The surface covered by this minibinder lay near the C-terminus of its target, a cytidylate kinase family protein from Clostridiaceae. It comprised an exposed β-strand edge, a loop bearing aromatic side chains, and a helix with both charged and nonpolar residues.

Target sequence: MKITITGDLYSGKSCLSKSLCSHYGLKIFSAGKLLRKEAESLGMDITEFNKYMDDNNVDMIIDERTREIGRNEENFLFDARLAWYFIEDSINIYLKVNEDIAAERAIKDARGSSETYITKEGALFSIKKRSLVERERFIRLYDADIYNLHNYDIIFDTSFWSREEVLLKVIESIELYRKNYKDSFW

Starting binder sequence: KIKIEYNSEQGKIAKEVRENVDNPEELKKLIEKYKDDPELLAFVISIIYNYVPKSDKKKRKKLLDMLKELKEKNPGSPYINFIFDKVLKESK

Backbone model:
Amino acid sequence: MKITITGDLYSGKSCLSKSLCSHYGLKIFSAGKLLRKEAESLGMDITEFNKYMDDNNVDMIIDERTREIGRNEENFLFDARLAWYFIEDSINIYLKVNEDIAAERAIKDARGSSETYITKEGALFSIKKRSLVERERFIRLYDADIYNLHNYDIIFDTSFWSREEVLLKVIESIELYRKNYKDSFW
Amino acid sequence: KIKIEYNSEQGKIAKEVRENVDNPEELKKLIEKYKDDPELLAFVISIIYNYVPKSDKKKRKKLLDMLKELKEKNPGSPYINFIFDKVLKESK
């Protein structure tokens, strides 16, 4: 079983990824973990590595490691924006969330151990800007639009579901997909 | 290639079921609300079924019988067939 997962900022992707790995007994891979592993192998901290990435083809190294994982590994979940692009035989999942709910989640995260002055409007702006910058980068570098929902096999708007409900329905959808169901339901 | 999509409408319905799990009259109203949309009704019944304890064999059977009737009245719906087969398997 090979699963890729990505989604909107604050869609609950991290929680779902952990739960799916626990349910199916999957290894977890992520672009962040691959980048940290590469920095460690070079003896670099984050600041040194960021400069190194700007001066070298680190993106291509991570892309090739993603392809290698897709070819050589089994029973994994890959949490990355472009894992669907580099892995040919995976179930590709995209999590959506309503912008207002994403902004509410962003505010709660910022208010963790202390009160802040983060507003809903500020959170909405930050989410839109980060999403736009990321989208434009992947189109420029890969001719790949990570927000084109045609890229994905399972698309789930998490806005009004509980975490447990999302998990149950995503598992149901994976099992349906594995039975080679040929038509869209909705 | 199969595509499976859950939009915000399904999420709002799931929330309404979750908020009324202990209110049989509100759940009956919700079922009645969607009686003319067989696929959405099958979805609603499946969400309600997830909240019914295994010990409540009467209610679980009633919901399964409703799905069976929907399947029989809508033999061309892959979604209703899938939902019925899933709930039937879980009803063991």
């Amino acid at each position: 079983m090979k699963i890729t997962i990505t989604g909107d900022l604050y869609s609950g992707k991290s929680c779902l990824s952990k739960s799916l790995c626990s349910h199916y007994g999957l290894k977890i891979f992520s672009a962040g973990k691959l980048l940290r592993k590469e920095a460690e192998s070079l003896g670099m901290d984050i600041t040194e590595f960021n400069k190194y990435m700007d001066d070298n083809n680190v993106d291509m190294i991570i892309d090739e490691r993603t392809r290698e994982i897709g070819r050589n590994e089994e029973n994994f979940l890959f949490d990355a924006r472009l894992a669907w692009y580099f892995i040919e035989d995976s179930i590709n999942i995209y999590l959506k969330v309503n912008e207002d709910i994403a902004a509410e989640r962003a505010i709660k995260d910022a208010r963790g151990s202390s009160e802040t002055y983060i507003t809903k409007e500020g959170a909405l702006f930050s989410i839109k800007k980060r999403s736009l910058v990321e989208r434009e980068r992947f189109i420029r570098l890969y001719d790949a639009d990570i927000y084109n929902l045609h890229n994905y096999d399972i698309i789930f708007d998490t806005s009004f579901w509980s975490r447990e409900e999302v998990l149950l329905k995503v598992i149901e959808s994976i099992e349906l997909y594995r039975k080679n169901y040929k038509d869209s339901f909705w | 290639k199969i595509k499976i999509e859950y939009n915000s409408e399904q999420g709002k319905i799931a929330k309404e079921v979750r908020e009324n799990v202990d209110n049989p009259e509100e759940l009956k109203k919700l079922i009645e609300k969607y009686k003319d949309d067989p696929e959405l009704l099958a979805f609603v019944i499946s969400i309600i079924y997830n909240y019914v304890p295994k010990s409540d064999k009467k209610k679980r059977k009633k919901l399964l019988d409703m799905l069976k009737e929907l399947k029989e009245k809508n033999p061309g719906s892959p979604y209703i067939n899938f939902i019925f087969d899933k709930v039937l398997k879980e009803s063991k």

All structures and binding outcomes below were predictions, with no experimental measurements behind them. Each design was compared with its parent, the best design up to that point. Substitutions were made in the 92-residue binder, and all residues cited with numbers above 92 belong to the target.

## Design 1: Y51F/Y79F

Y51F/Y79F was predicted to bind worse than the starting design. Removing the hydroxyl of binder Tyr51 eliminated its hydrogen bond to target Glu165, and the Lys1 salt bridge to target Asp153 also disappeared. Position 79 made no steady target contact either way, so Y51F was the likelier cause.

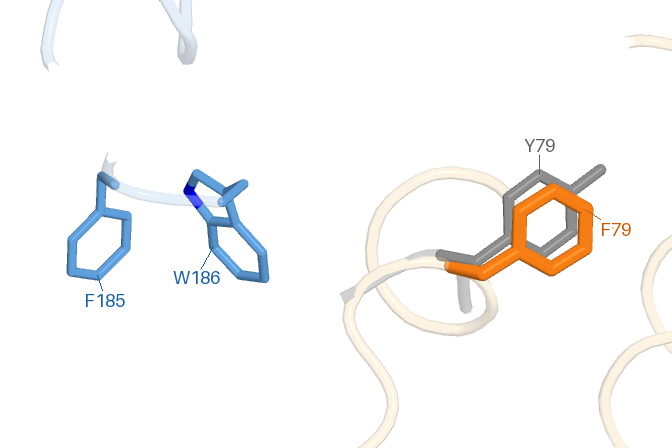
Y79F near target Phe185 and Trp186, with the old side chain in gray, the new one in orange and target residues in blue. Here and below, any dashes link polar atoms that lie close in one sampled model; some don't hold up in repeat predictions, and the text doesn't count them.

## Design 2: Y6E/K15W

Y6E/K15W was computed to be strongly unfavorable, and the binder could not be placed reliably. In the parent, strand residue Tyr6 packed against target Phe156 and Lys169 and hydrogen-bonded to Glu172, while Lys15 grazed Phe160. Exchanging a ring for a negative charge near Glu172 plausibly hurt, although the bulky tryptophan may have contributed.

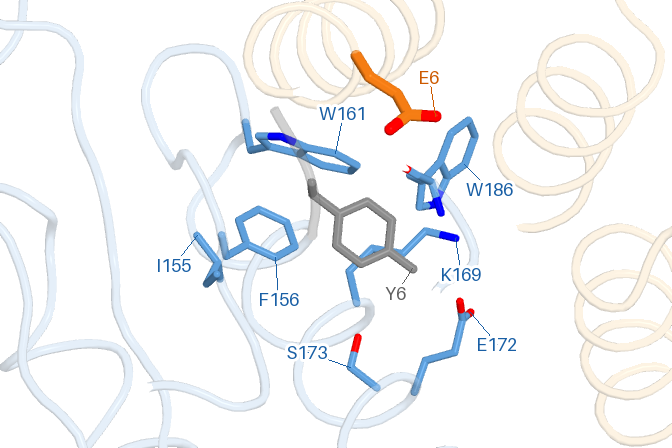
Y6E, overlaid on the parent pose, with target Phe156, Lys169 and Glu172.

## Design 3: Y6M/G11I/F82M

Predicted binding was far worse with Y6M/G11I/F82M, and no dependable pose emerged. The methionines replaced the rings of Tyr6 and Phe82, the latter having rested on target Glu172 and Leu176. Isoleucine added bulk where Gly11 lay near Phe160 and Trp161. Either lost packing or crowding could have been responsible.

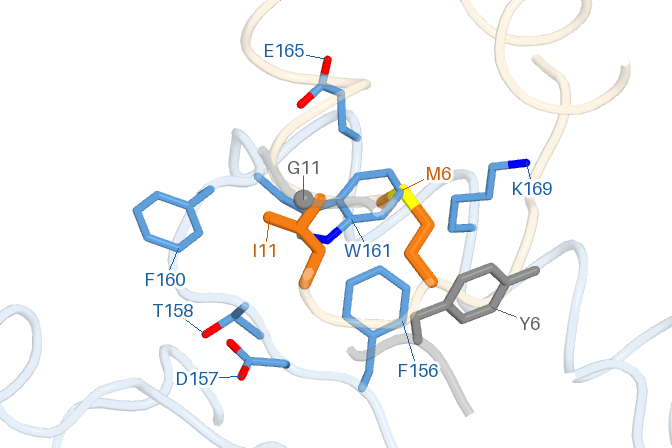
Y6M and G11I, overlaid on the parent pose, with target Phe156, Phe160 and Trp161.

## Design 4: I4V/S8K/G11P

I4V/S8K/G11P was predicted to bind much worse, leaving the binding mode uncertain. Valine shortened Ile4, which had packed against target Ile154, Ser173 and Leu176, and lysine replaced Ser8 beside Phe160. Proline may also have distorted the binder's first helix, but these effects were not separated.

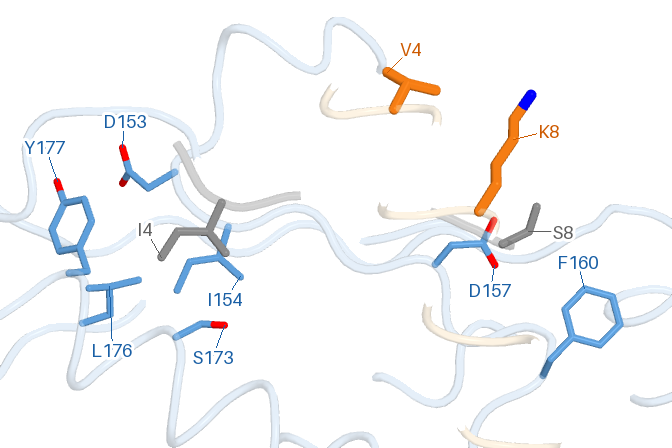
I4V and S8K, overlaid on the parent pose, with target Ile154, Phe160 and Leu176.

## Design 5: I4S/F82T

The pair I4S/F82T was computed to be highly unfavorable and gave no reliable complex. Binder Ile4 and Phe82 had both covered target Leu176, one from the strand and the other from the last helix. Small polar replacements probably left this nonpolar patch poorly buried.

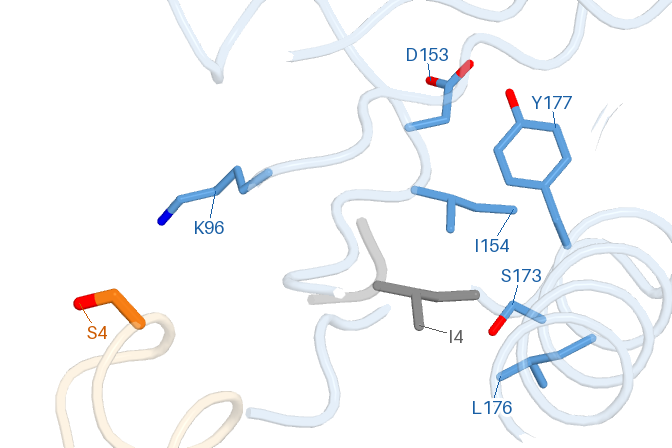
I4S, overlaid on the parent pose, with target Ile154, Ser173 and Leu176.

## Design 6: Q10E

Q10E alone was predicted to bind far worse, with no well-defined placement. Gln10, in the binder's first helix, had only brushed target Trp161, so its contacts did not explain the size of the effect. The added negative charge may have been poorly tolerated at this position.

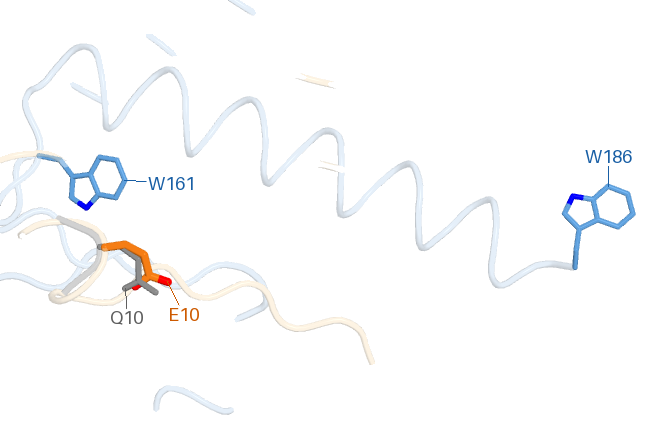
Q10E with target Trp161 and Trp186.

## Design 7: E5A

E5A left predicted binding about the same and was not kept. Strand residue Glu5 had packed against target Ile155, which alanine scarcely reached, while binder Phe82 gained contact with Lys179. The carboxylate at position 5 appeared dispensable.

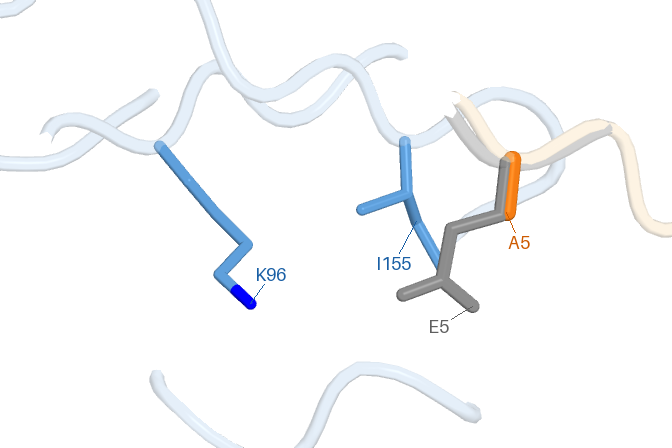
E5A with target Lys96 and Ile155.

## Design 8: Y6F

Y6F was computed to be neutral, and the parent was retained. Phenylalanine lost the hydrogen bond to target Glu172 but kept the backbone pairing with Ile155 and Asp157, and it packed against Trp161 as well as Phe156 and Lys169. The ring therefore seemed more important than its hydroxyl.

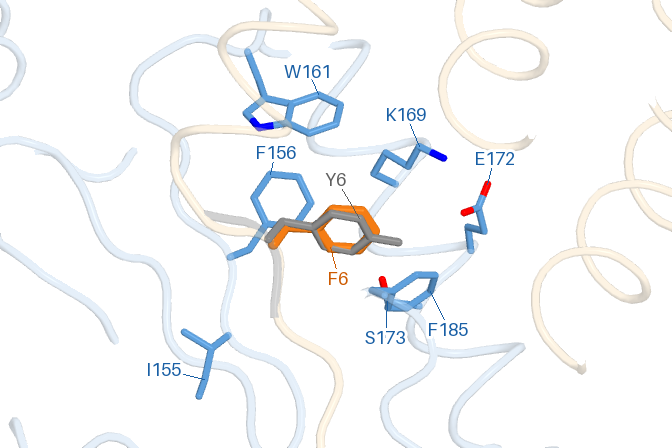
Y6F with target Phe156, Trp161, Lys169 and Glu172.

## Design 9: F43V/Y79F

With F43V/Y79F, the design was predicted to bind worse. Phe43 had reached from the binder's third helix to target Trp161 and Lys169, whereas valine made no lasting contact. Position 79 again had no steady partner, which pointed to the missing Phe43 ring. New packing of Gln10 against Trp161 apparently did not compensate.

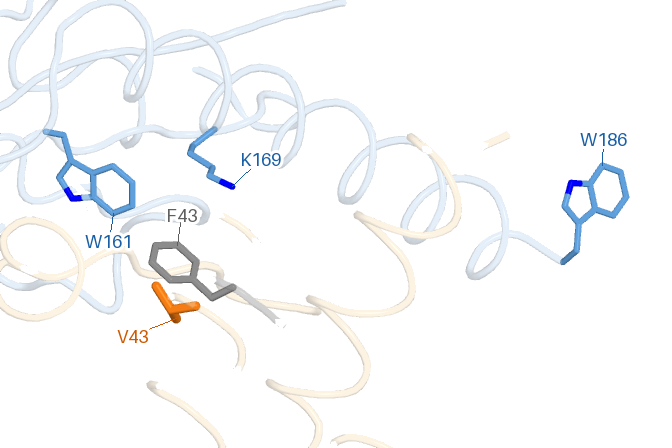
F43V with target Trp161 and Lys169.

## Design 10: R18L/F43V/F82L

R18L/F43V/F82L was computed to be very unfavorable, and its pose was unresolved. Binder Arg18 had formed a salt bridge with target Glu165 and a hydrogen bond to the Phe160 backbone, neither of which a leucine side chain can supply. Losing the rings at positions 43 and 82 probably weakened packing as well.

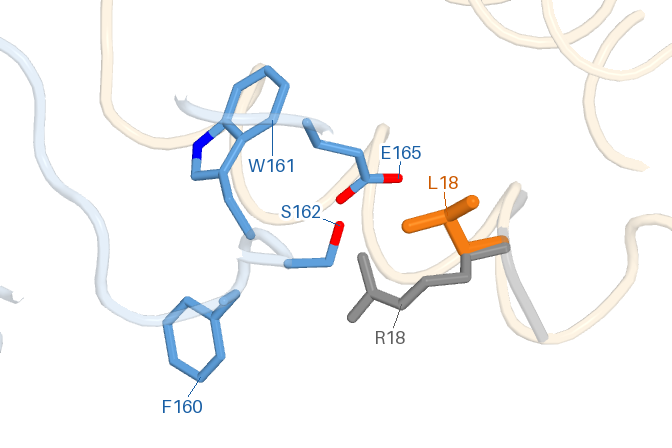
R18L, overlaid on the parent pose, with target Phe160, Ser162 and Glu165.

## Design 11: S8E

S8E was predicted to bind better and became the parent. Like serine, the glutamate in the first helix lay against target Phe160, but it also hydrogen-bonded to Asn98 and packed against Asp157. Its longer reach seemingly outweighed both the nearby negative charge of Asp157 and the loss of the Lys1 salt bridge to Asp153.

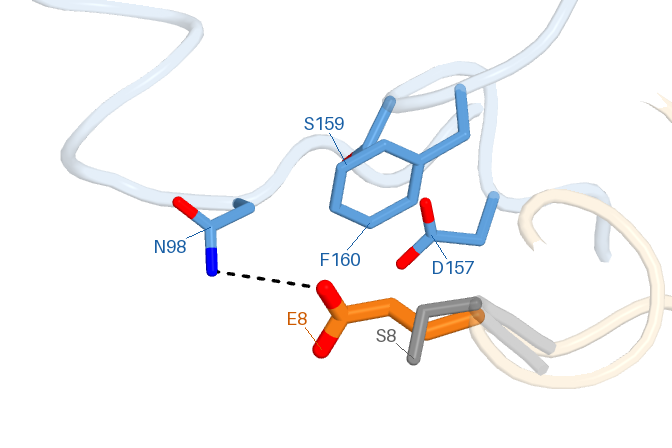
S8E with target Asn98, Asp157 and Phe160.

## Design 12: K3R

K3R made no appreciable difference to predicted binding and was not adopted. Lys3, just before the binder's strand, had only skimmed the target around His150 and Asp153. Arginine packed against Asp153 and Ile155, Lys1 regained its salt bridge and Ile2 met Leu176, yet these contacts brought no clear benefit.

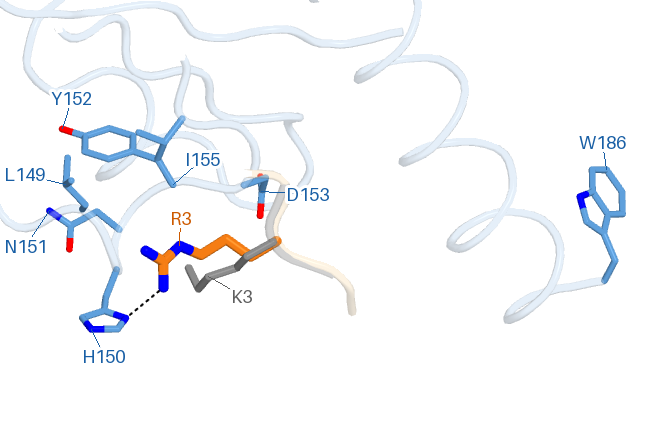
K3R with target His150, Asp153 and Ile155.

## Design 13: N7T/D56N

N7T/D56N was computed to be unfavorable. Both positions lay in binder loops: residue 7 touched target Asp157 only lightly before and after, and residue 56 had no persistent target contact. The interface offered no explanation for this result.

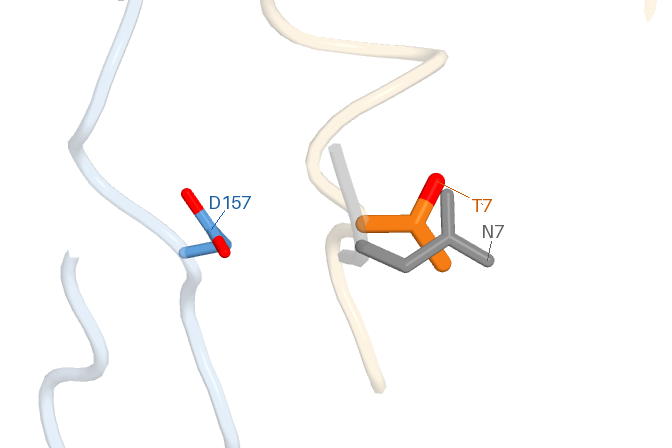
N7T with target Asp157.

## Design 14: K3R/E5V

K3R/E5V was predicted to bind about as well as the parent, which stayed in place. Arg3 now hydrogen-bonded to the target backbone at His150 and Tyr152 and to the His150 side chain, and both Arg3 and Val5 packed against Ile155. Binder Arg18 lost contact with Ser162, possibly offsetting these gains.

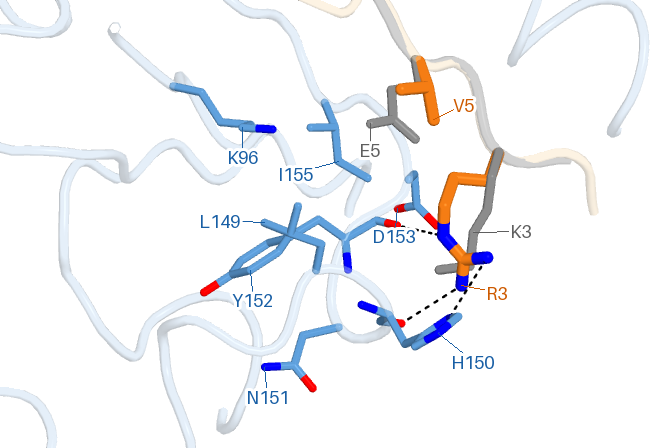
K3R and E5V with target His150, Tyr152 and Ile155.

## Design 15: K3R/E5V/Q10H

K3R/E5V/Q10H was computed to be favorable, and all three substitutions were carried forward. Arg3 and Val5 made the same contacts as in design 14, which implicated Q10H in this background. Histidine, however, merely grazed target Trp161, as glutamine had. Its effect may have been indirect, since binder Lys1 recovered its salt bridge to Asp153 and gained packing against Tyr177.

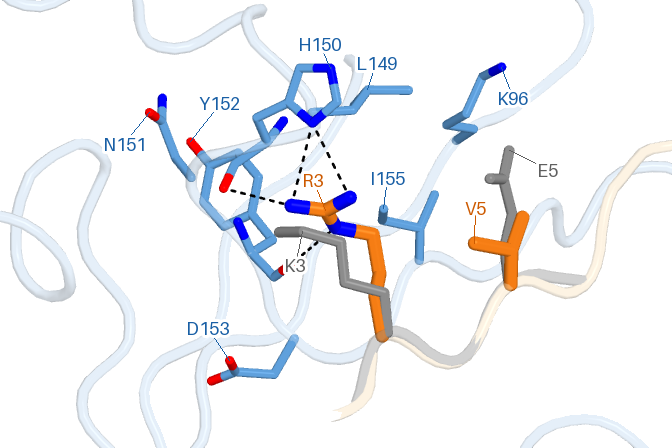
K3R and E5V with target His150, Tyr152, Asp153 and Ile155.

## Design 16: A14T/R18I/K86L

Binding was predicted to be worse after A14T/R18I/K86L. Thr14 preserved packing against target Trp161, but Ile18 gave up the bonds to Glu165 and the Phe160 backbone, and Leu86 touched Glu172 without the former salt bridge. Binder Tyr6 and Tyr51 also lost their hydrogen bonds to these glutamates, and Ile47 lost its packing against Trp161. Removing positive charge opposite the acidic helix face was a likely cause.

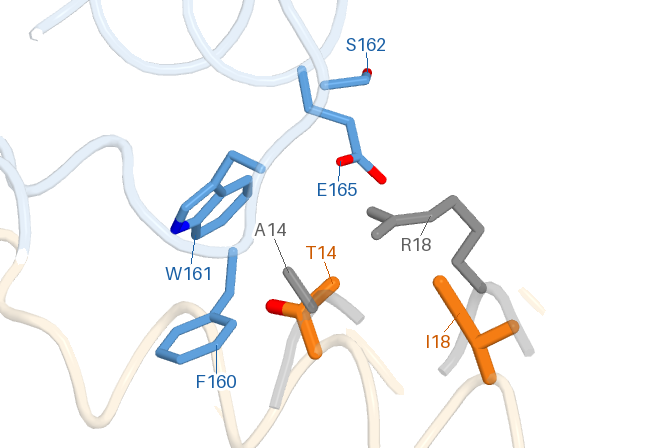
R18I and A14T with target Phe160, Trp161 and Glu165.

## Design 17: Y51K/I83L

Y51K/I83L was predicted to bind better and replaced the parent. Lys51, in the third helix, formed a salt bridge with target Glu165 where tyrosine had offered a hydrogen bond. Leu83 remained peripheral, near Lys169 and Glu172, and binder Tyr79 gained packing against Leu176. The new charge pair was a plausible source of the gain, although neither substitution was tested alone.

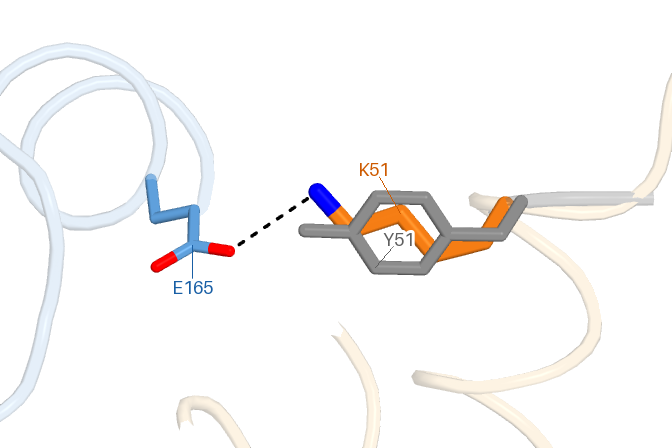
Y51K with target Glu165.

## Design 18: R18A/I47M/F82I

R18A/I47M/F82I was computed to be unfavorable and was discarded. Ala18 lost the arginine's contacts with target Phe160 and Glu165, Met47 no longer packed against Trp161, and Ile82 kept Leu176 but not Glu172. The Lys51 salt bridge also disappeared, and binder Lys86 came near the like charge of Lys169. The losses could not be assigned to any one substitution.

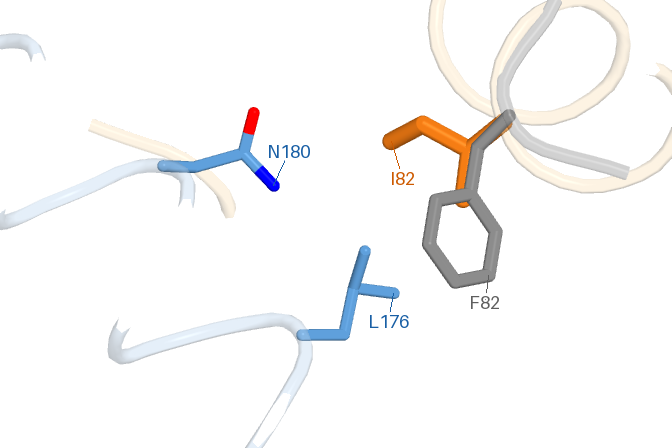
F82I, with the parent overlaid on the new pose, beside target Leu176 and Asn180.

## The final design and the target's preferences

Design 17 was the best overall. It carried K3R/E5V/S8E/Q10H/Y51K/I83L and was predicted to bind far better than the starting design, with a confidently modelled interface.

Final binder sequence: KIRIVYNEEHGKIAKEVRENVDNPEELKKLIEKYKDDPELLAFVISIIYNKVPKSDKKKRKKLLDMLKELKEKNPGSPYINFLFDKVLKESK

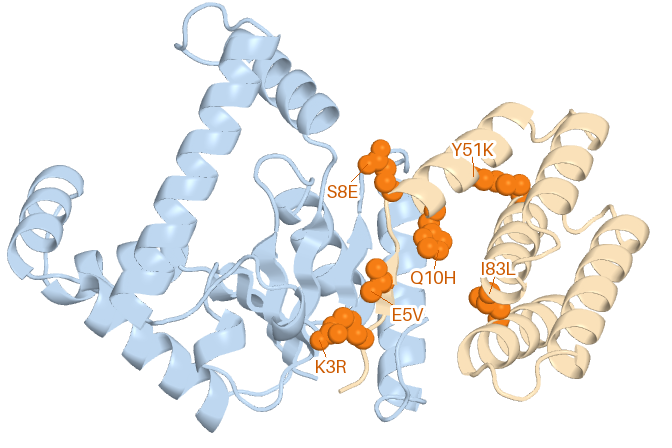
The final complex, with the target in pale blue, the binder in pale orange and side chains that differ from the start as orange spheres.

The predictions favored a binder strand whose positions 4 and 6 paired with the target backbone at Asp153, Ile155 and Asp157, presenting isoleucine at 4 and an aromatic ring at 6. Positions 3 and 5 were more permissive. Around this strand, the preferred packing placed binder Ala14, Phe43 and Ile47 against target Trp161, and Phe82 against Leu176. The favored polar partners were Arg18 and Lys51 for target Glu165, Lys86 for Glu172, and Glu8 for Asn98.

The predictions argued against shrinking Ile4, removing the rings at 6, 43 or 82, neutralizing Arg18, or placing isoleucine or proline at 11, although that evidence came from combined substitutions. Single substitutions showed how local the charge preference was: glutamate was computed to be favorable at binder position 8 but strongly unfavorable at position 10.